The surface this antibody Fv covered on Sm protein F, from flowering plants (Mesangiospermae), ran from the end of a short helix, through a turn with exposed backbone, and across strands bearing both hydrophobic and polar side chains. Acidic residues lay at its edges.

The target sequence: MSIPVNPKPFLNNLTGKTVVVKLKWGMEYKGFLVSVDSYMNLQLANTEEYIDGQFTGSLGEILIRCNNVLYLRGVPEDEEIEDVERE

The starting design: VH: QVQLVESGPALVKPTQTLTLTCSFSGFSLDTSNFWVSWIRQPPGKALEWLALILHNDNKFYSSSLKTRLTISKDTSKSQVVLTMTNMDPVDTATYYCARLLLGEFLTHDQDFLWGRGTLVTVSS VL: QPVLTQPPSASGTPGQRVTISCSGSSSNIGSSGISWYQQVPGTAPKLLIYGNNKRPSGVPDRFSGSKSATSASLAISGLQSEDEADYYCAALDFRRGIYVVFGGGTKLTVL

The predicted pose of the binder on its target:
């Protein structure tokens, strides 16, 4: 559930946590929110791409321009991205 | 102009708790691009990262030491505090606080501004 | 063990070019800018390179940096006796949060 009323204080509180970013184009990115710039562009790390609920790939770091974002939400701690060392 | 100064005991006995304070000026702790870290260096050895505190109070710790470390900040005093429990002679090191600044390209432009460090000796 | 791997030592003669490598992974070097620090014994580390290849004001252009997918390199051209120091690479690692990671350091000797 997302409520994007005033995104800047909300995004600052989520820095250092895992988020899901839904793009206007249908893709979802689950990643660690590293930082947010003054234009609300997003830096995600350890990022996974999902299309129609299905994992489609690991992207590592991505930058998402704010104009592409439909919504952003935090995730519960049990849904955070896990360490990939178990390769 | 940002300045950082470490303070704390020069000598600690084994099993005691170390408390170090990083005092700084010329900067607000709550700006989104200013993070504070503690790093240590045993004599003649490599740098070892200990902890990081973000502007929003999120904290991260070295995985090998996290059960012994607590980092906190006090914005009213312009201080960041590191506490390390159960000190042992192997913890003898110079302890640095450092400001991590994110630049134009965020974490692709990060750098540290280092304090001058404080030597902590752990012996009986 | 340090998360980033550097050779423990390097050497050169005045005027030569020396390179120092730094190896990491996709979760650090692949996802973060690389910085390099020079440390003269008894002093705090001093920023030499940030953002992979940028020099702060006051750092001579004979210092340069580069990065590939999971590794980085510091080059020192026109080696001088005052370049004798320890050199550390550093990055952020995002695997389990935000970790600061350092290389083990490279002791540069000027012969």
């Amino acid at each position: 559930m997302s409520i994007p009323v005033n995104p800047k204080p909300f995004l600052n509180n989520l820095t250092g946590k895992t988020v899901v970013v839904k793009l206007k184009w249908g893709m979802e990115y689950k990643g660690f929110l590293v930082s947010v710039d003054s234009y609300m562009n997003l830096q995600l790390a350890n990022t996974e791409e999902y299309i129609d609920g299905q994992f489609t790939g690991s992207l590592g770091e991505i930058l998402i321009r704010c104009n592409n974002v439909l919504y952003l939400r935090g995730v519960p701690e049990d849904e955070e991205i896990e360490d990939v060392e178990r390769e | 102009q940002v300045q950082l100064v470490e303070s704390g005991p020069a000598l600690v006995k084994p099993t005691q708790t170390l408390t170090l304070t990083c005092s700084f000026s010329g900067f607000s702790l709550d700006t989104s691009n200013f993070w504070v870290s503690w790093i240590r260096q045993p004599p003649g050895k490599a740098l070892e990262w200990l902890a990081l505190i973000l502007h929003n109070d999120n904290k991260f710790y070295s995985s090998s030491l996290k059960t012994r470390l607590t980092i906190s900040k006090d914005t009213s005093k312009s201080q960041v505090v590191l506490t390390m429990t159960n000190m042992d002679p192997v913890d003898t090191a110079t302890y640095y606080c450092a400001r991590l600044l994110l630049g134009e390209f965020l974490t692709h432009d990060q750098d540290f501004l280092w304090g001058r460090g404080t030597l902590v000796t752990v012996s009986s | 063990q340090p998360v980033l791997t550097q050779p423990p030592s390097a050497s050169g003669t005045p005027g030569q070019r020396v390179t120092i490598s730094c190896s990491g992974s996709s979760s650090n070097i692949g996802s973060s800018g690389i910085s390099w620090y020079q440390q003269v014994p008894g002093t705090a580390p001093k920023l030499l390179i940030y953002g992979n290849n940028k020099r702060p004001s006051g750092v001579p252009d004979r210092f340069s940096g580069s990065k590939s997918a999971t590794s980085a390199s510091l080059a020192i051209s026109g080696l001088q006796s005052e370049d004798e120091a320890d050199y550390y690479c550093a990055a952020l690692d995002f695997r389990r949060g935000i970790y600061v990671v350092f290389g083990g350091g490279t002791k540069l000797t000027v012969l």

Residues were numbered sequentially along each chain, and those labelled heavy or light belong to the antibody. Every structure was computed, and the effect of each replacement was judged from those predictions, with nothing measured.

The first variant was heavy N58S, in CDR-H2, where the asparagine hydrogen-bonded to the backbone of target Thr15 and lay against Lys17. Predicted affinity held about level, and the starting design stayed. Serine only grazed those residues, and the pose shifted, costing CDR-H3 its hydrogen bonds to target Gln43 and Glu61. Apparently none of these bonds was indispensable.

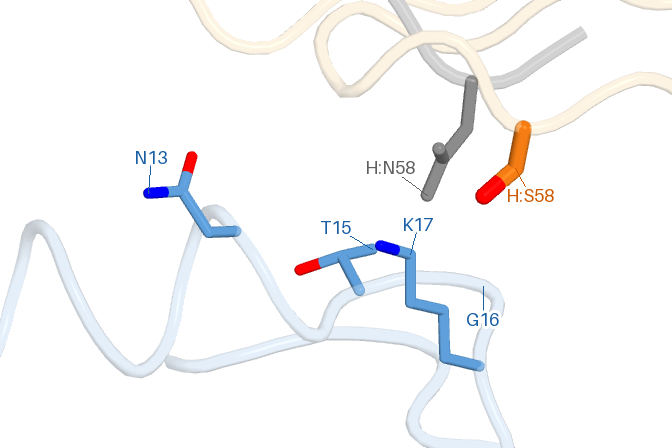
Heavy N58S near target Thr15, Gly16 and Lys17, with the old side chain gray, the new one orange and target residues blue. These views use one predicted model apiece and draw its polar contacts as dashes; only those that persist from model to model count as bonds in the text.

Heavy N56L replaced another asparagine in that loop, one bonded to the backbone of target Asn12 and Thr15. Predicted affinity fell, and the complex could not be modelled reliably. Leucine is similar in size but cannot donate hydrogen bonds from its side chain, so it probably left that backbone unsatisfied.

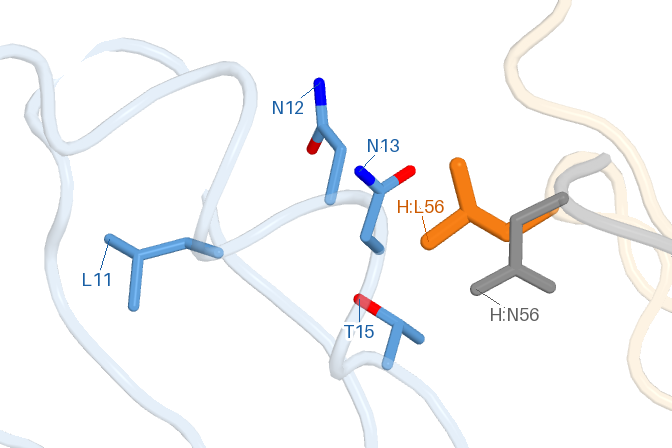
Heavy N56L, laid onto the earlier pose, near target Asn12, Asn13 and Thr15.

Light R96F changed a CDR-L3 arginine that rested against target Asp83. There was no real change in predicted affinity, and the replacement was not kept. The phenylalanine found no lasting partner, while heavy Asn56 gained contact with target Asn13. The arginine seemed to contribute little.

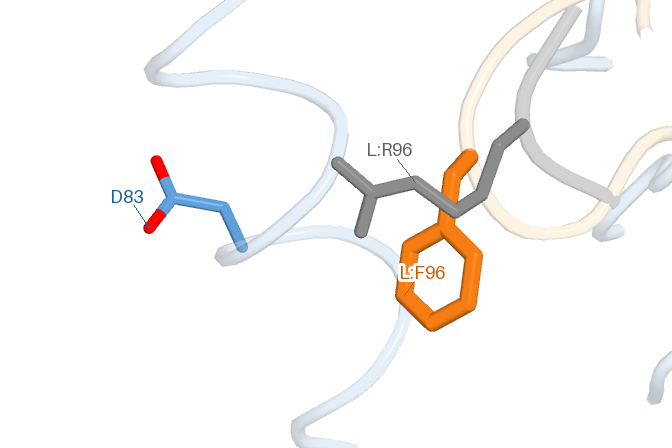
Light R96F beside target Asp83.

Next came heavy L54Q + T107L. Heavy Leu54 touched target Thr15, while heavy Thr107 lay against Val34 and Gln43 and hydrogen-bonded to the latter. Predicted affinity fell sharply, with no trustworthy pose. Losing either a hydrophobic contact or a hydroxyl could have mattered, but the two effects could not be separated.

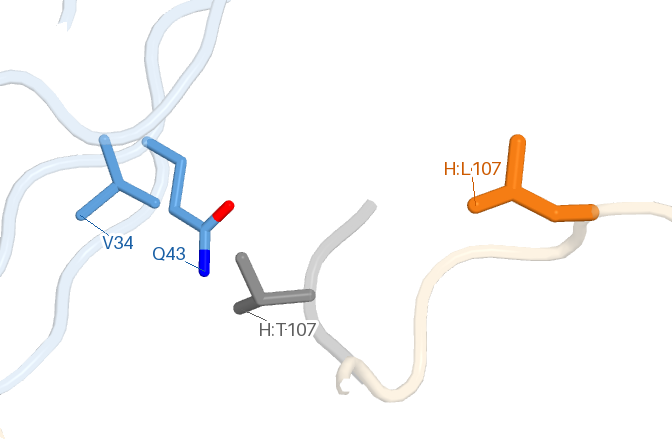
Heavy T107L, laid onto the earlier pose, near target Val34 and Gln43.

Heavy N56W returned to the asparagine bonded to target Asn12 and Thr15. This lowered predicted affinity and left the placement uncertain. Tryptophan has a hydrogen-bond donor, but its large, rigid ring probably could not present it where the small amide did.

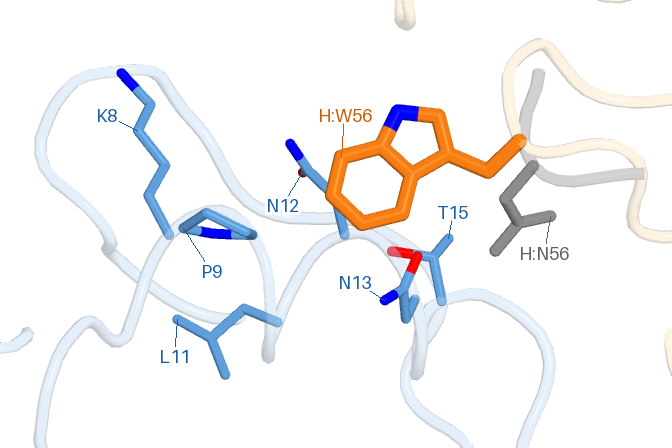
Heavy N56W, laid onto the earlier pose, near target Lys8, Asn12, Asn13 and Thr15.

In CDR-H1, heavy S32P replaced a serine that only brushed target Asn12. Predicted affinity was essentially unchanged, and the starting design remained. Proline made the same glancing contact, suggesting that this peripheral position tolerated a stiffer backbone without profiting from it.

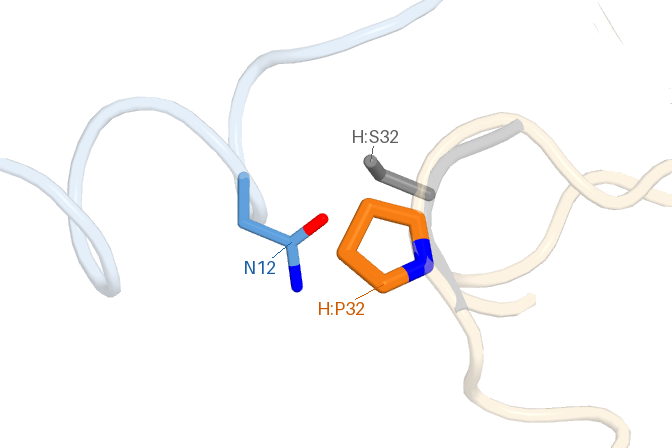
Heavy S32P beside target Asn12.

Heavy N56Y put tyrosine in place of the amide that bonded to target Asn12 and Thr15. Predicted affinity fell, and no dependable pose emerged. Taken with leucine and tryptophan, this suggested that the end of the helix needed a compact polar partner.

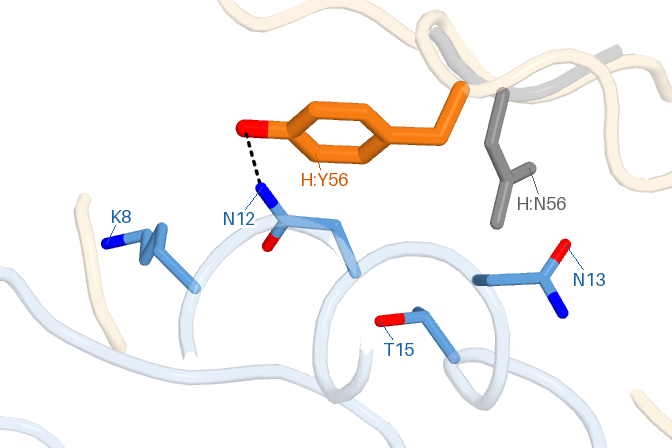
Heavy N56Y near target Lys8, Asn12, Asn13 and Thr15.

Heavy F60I exchanged the ring that lay over target Gly16 and Phe32 for a branched side chain. The result was a fall in predicted affinity, with the pose unresolved. Hydrophobicity alone seemed insufficient: a flat ring can cover a glycine and meet another aromatic in a way isoleucine cannot.

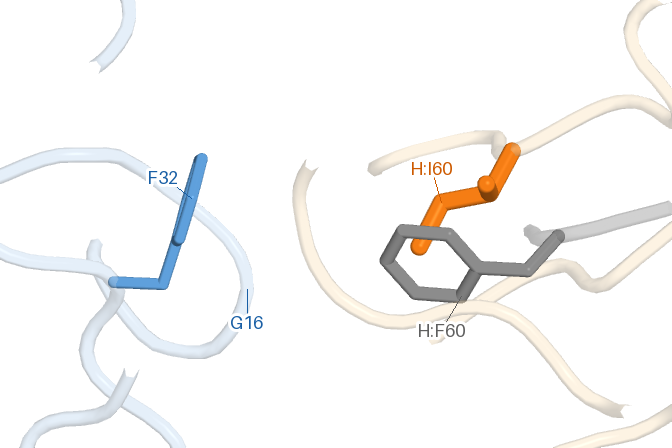
Heavy F60I beside target Gly16 and Phe32.

Heavy N56D + L106Y altered both the asparagine bonded to target Asn12 and Thr15 and a CDR-H3 leucine resting on Ser35 and Gln43. Predicted affinity fell steeply, and the model gave no reliable arrangement. Aspartate cannot donate to backbone carbonyls, and tyrosine may have crowded the strands, but neither could be blamed individually.

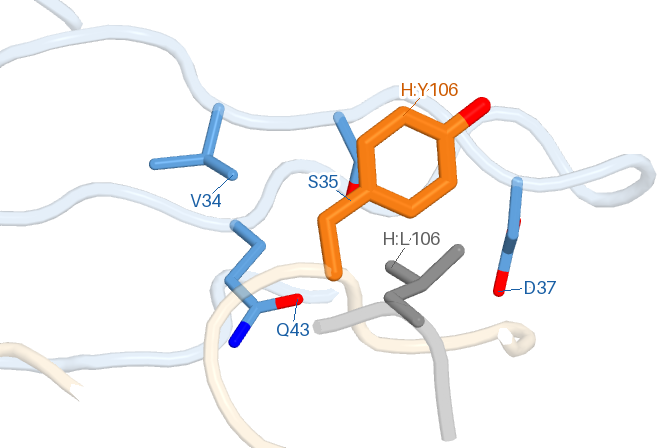
Heavy L106Y near target Val34, Ser35, Asp37 and Gln43.

Light G30A added a methyl group to a CDR-L1 position that had no steady contact with the target. Predicted affinity rose greatly, and this became the best design so far. The alanine itself hardly reached target Gly60, but the pose shifted. Light Ser31 now lay against target Asn46 and formed a backbone-to-backbone hydrogen bond with it, and heavy Phe105 met Gln43. Heavy Thr107 and His108 lost their hydrogen bonds to Gln43 and Glu61. Alanine restricts the backbone more than glycine does, so it may have steadied the loop in a shape suited to this pairing.

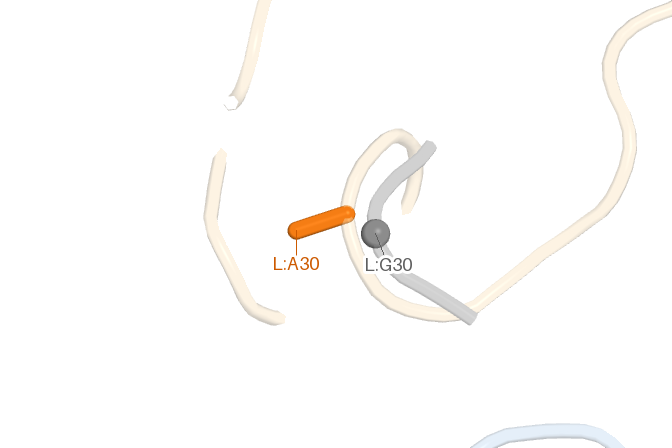
Light G30A, with the old binder laid onto the new pose and no target residue close enough to draw.

On that background, light A30I + L92T changed the alanine near target Gly60 and a leucine resting on Phe32. Predicted affinity fell. Neither new residue kept a steady contact, and the pose moved again. Although CDR-H3 gained backbone hydrogen bonds to target Gln43 and Glu61, light Ser31 lost its bond to Asn46, and heavy Phe60 left Phe32. Either replacement could have started what looked like a poor trade.

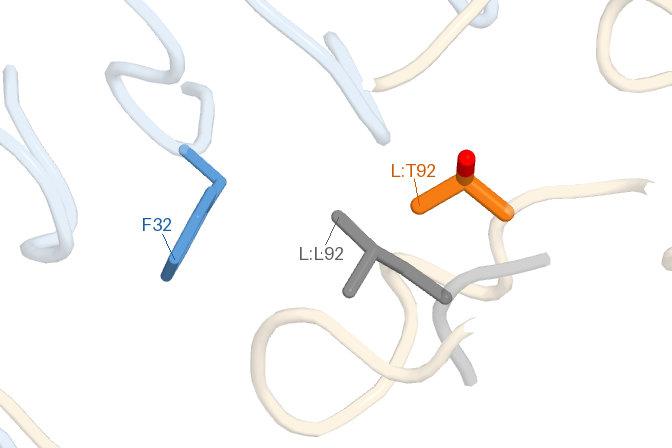
Light L92T beside target Phe32.

Heavy F60I + light S31R replaced the ring over target Gly16 and Phe32 together with the serine paired with Asn46. A large fall in predicted affinity followed, without a credible pose. The isoleucine had already been unfavorable alone in the starting design, so the arginine's share was unclear.

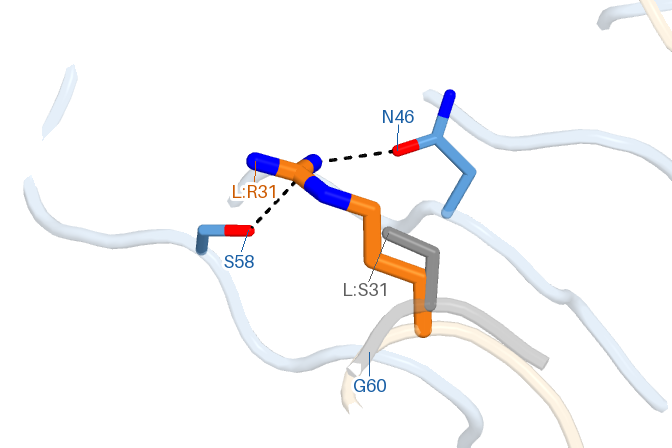
Light S31R near target Asn46, Ser58 and Gly60.

Heavy N58R + H108G changed the asparagine touching target Thr15 and Lys17, along with a histidine that no longer had a steady partner. Predicted affinity rose, and both replacements were carried into the new best design so far. The arginine hydrogen-bonded to the backbone of target Gly16, lay along Lys17 and formed salt bridges with Glu77 and Glu80. The glycine made no lasting contact, and heavy Asn56 lost its bond to Asn12. A long, positive side chain reaching an acidic stretch was a plausible explanation, though an effect of glycine on CDR-H3 could not be excluded.

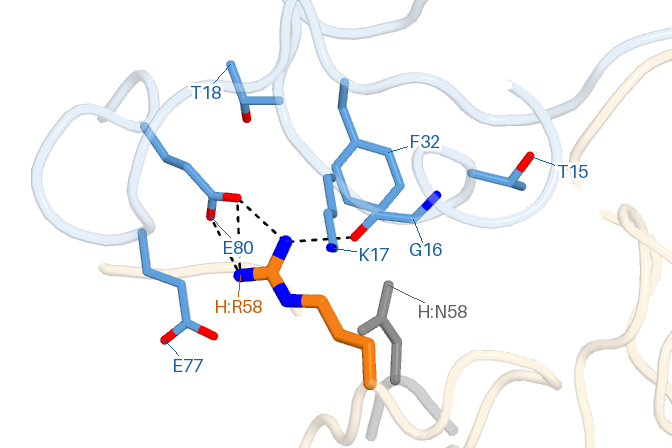
Heavy N58R near target Gly16, Lys17, Glu77 and Glu80.

Light S26G removed a CDR-L1 side chain with no steady target contact. Predicted affinity fell a long way, and the pose became uncertain. Contacts did not explain this, although glycine may have loosened the loop carrying light Ser31.

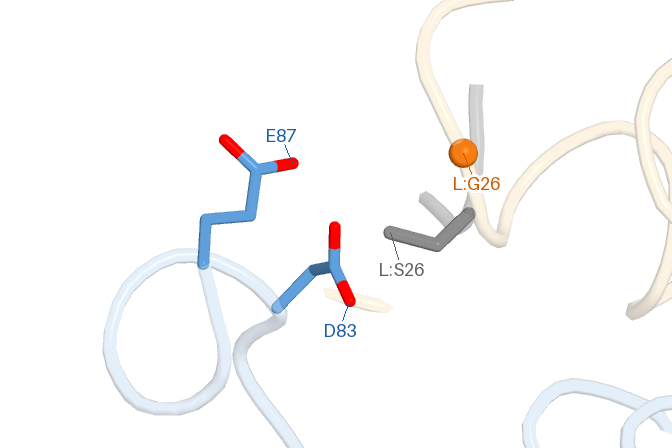
Light S26G, laid onto the earlier pose, near target Asp83 and Glu87.

Light S31L changed only the serine that touched target Asn46 and paired with its backbone. It brought a steep fall in predicted affinity and no reliable complex. Leucine has the same backbone groups, so the likely problem was its side chain, perhaps too bulky to let the two backbones approach.

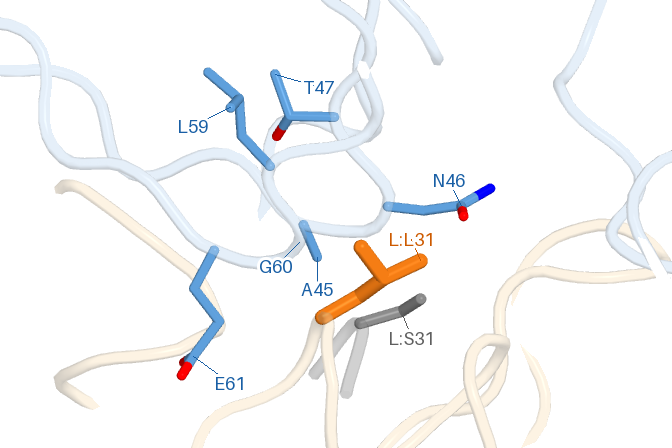
Light S31L, laid onto the earlier pose, near target Asn46, Gly60 and Glu61.

Heavy G103H + light S31F enlarged a CDR-H3 glycine that skimmed target Val34 and Gln43, and the same serine beside Asn46. Predicted affinity again fell heavily, leaving no convincing pose. This fitted a shortage of room around light Ser31, but the histidine could also have interfered.

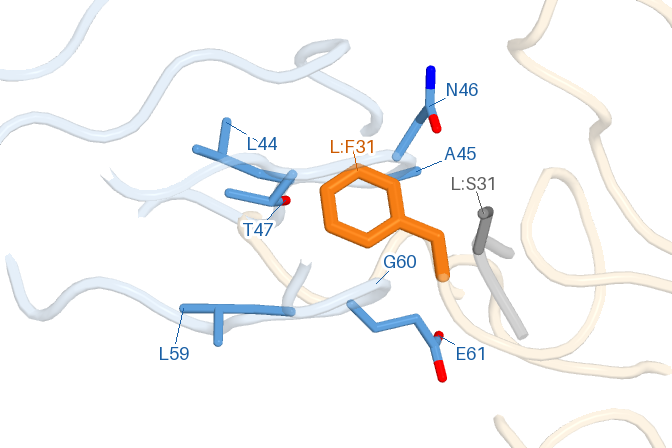
Light S31F, laid onto the earlier pose, near target Ala45, Asn46 and Gly60.

Heavy L54H + light G97F replaced a leucine now lying on target Gly16 and a glycine without a steady contact. The fall in predicted affinity was large. Histidine hydrogen-bonded to both the backbone and side chain of target Thr15, while the phenylalanine found no stable partner. Heavy His55 lost contact with Thr15, and heavy Trp35 traded Val34 for Gly16. The new bonds apparently did not make up for disturbed packing or a distorted CDR-L3.

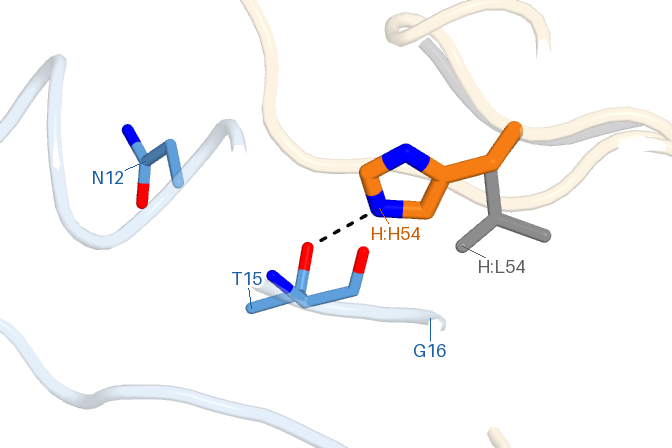
Heavy L54H near target Asn12, Thr15 and Gly16.

Heavy L54R changed that leucine on target Gly16 by itself. Predicted affinity fell markedly, and no pose could be trusted. A long, charged side chain probably fitted poorly in this close-packed spot. The pairs containing glutamine or histidine here were also consistent with a preference for leucine.

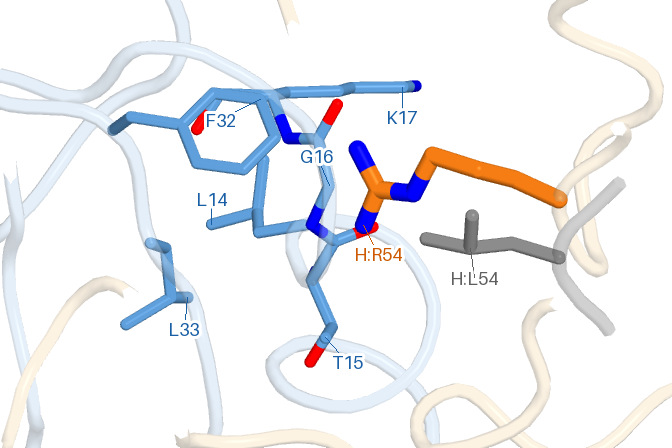
Heavy L54R, laid onto the earlier pose, near target Thr15, Gly16, Lys17 and Phe32.

The best design overall carried light G30A and heavy N58R + H108G. Its predicted affinity was far above that of the start, and its modelled interface was moderately confident.

The final design: VH: QVQLVESGPALVKPTQTLTLTCSFSGFSLDTSNFWVSWIRQPPGKALEWLALILHNDRKFYSSSLKTRLTISKDTSKSQVVLTMTNMDPVDTATYYCARLLLGEFLTGDQDFLWGRGTLVTVSS VL: QPVLTQPPSASGTPGQRVTISCSGSSSNIASSGISWYQQVPGTAPKLLIYGNNKRPSGVPDRFSGSKSATSASLAISGLQSEDEADYYCAALDFRRGIYVVFGGGTKLTVL

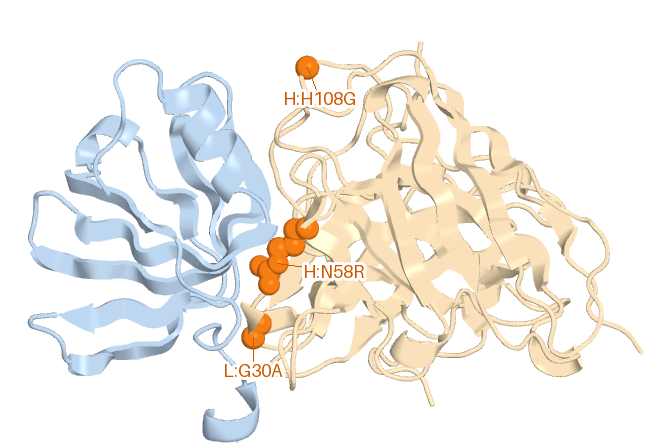
The whole final complex, with the target pale blue, the binder pale orange and side chains that differ from the start as orange spheres.

On this target, the predictions favored hydrophobic cover over Gly16 and Phe32, with leucine at heavy 54 and an aromatic ring at heavy 60. Heavy Trp35 and light Leu92, Phe94 and Ile98 also gathered around Phe32, while heavy Phe105 spread across the strands near Gln43, though none of these was tested alone. The target backbone around Asn13 and Thr15 suited a compact hydrogen-bond donor, asparagine, at heavy 56. Target Asn46 suited a close backbone pairing with a small residue at light 31, supported by alanine at light 30. Arginine at heavy 58 complemented target Glu77 and Glu80, although its gain came together with glycine at heavy 108.

The predictions disfavored bulky or hydrophobic replacements at heavy 56 and light 31, arginine at heavy 54, loss of the ring at heavy 60, and glycine at light 26. They favored keeping the close packing and, by inference, the shape of CDR-L1, even at positions that scarcely touched the target.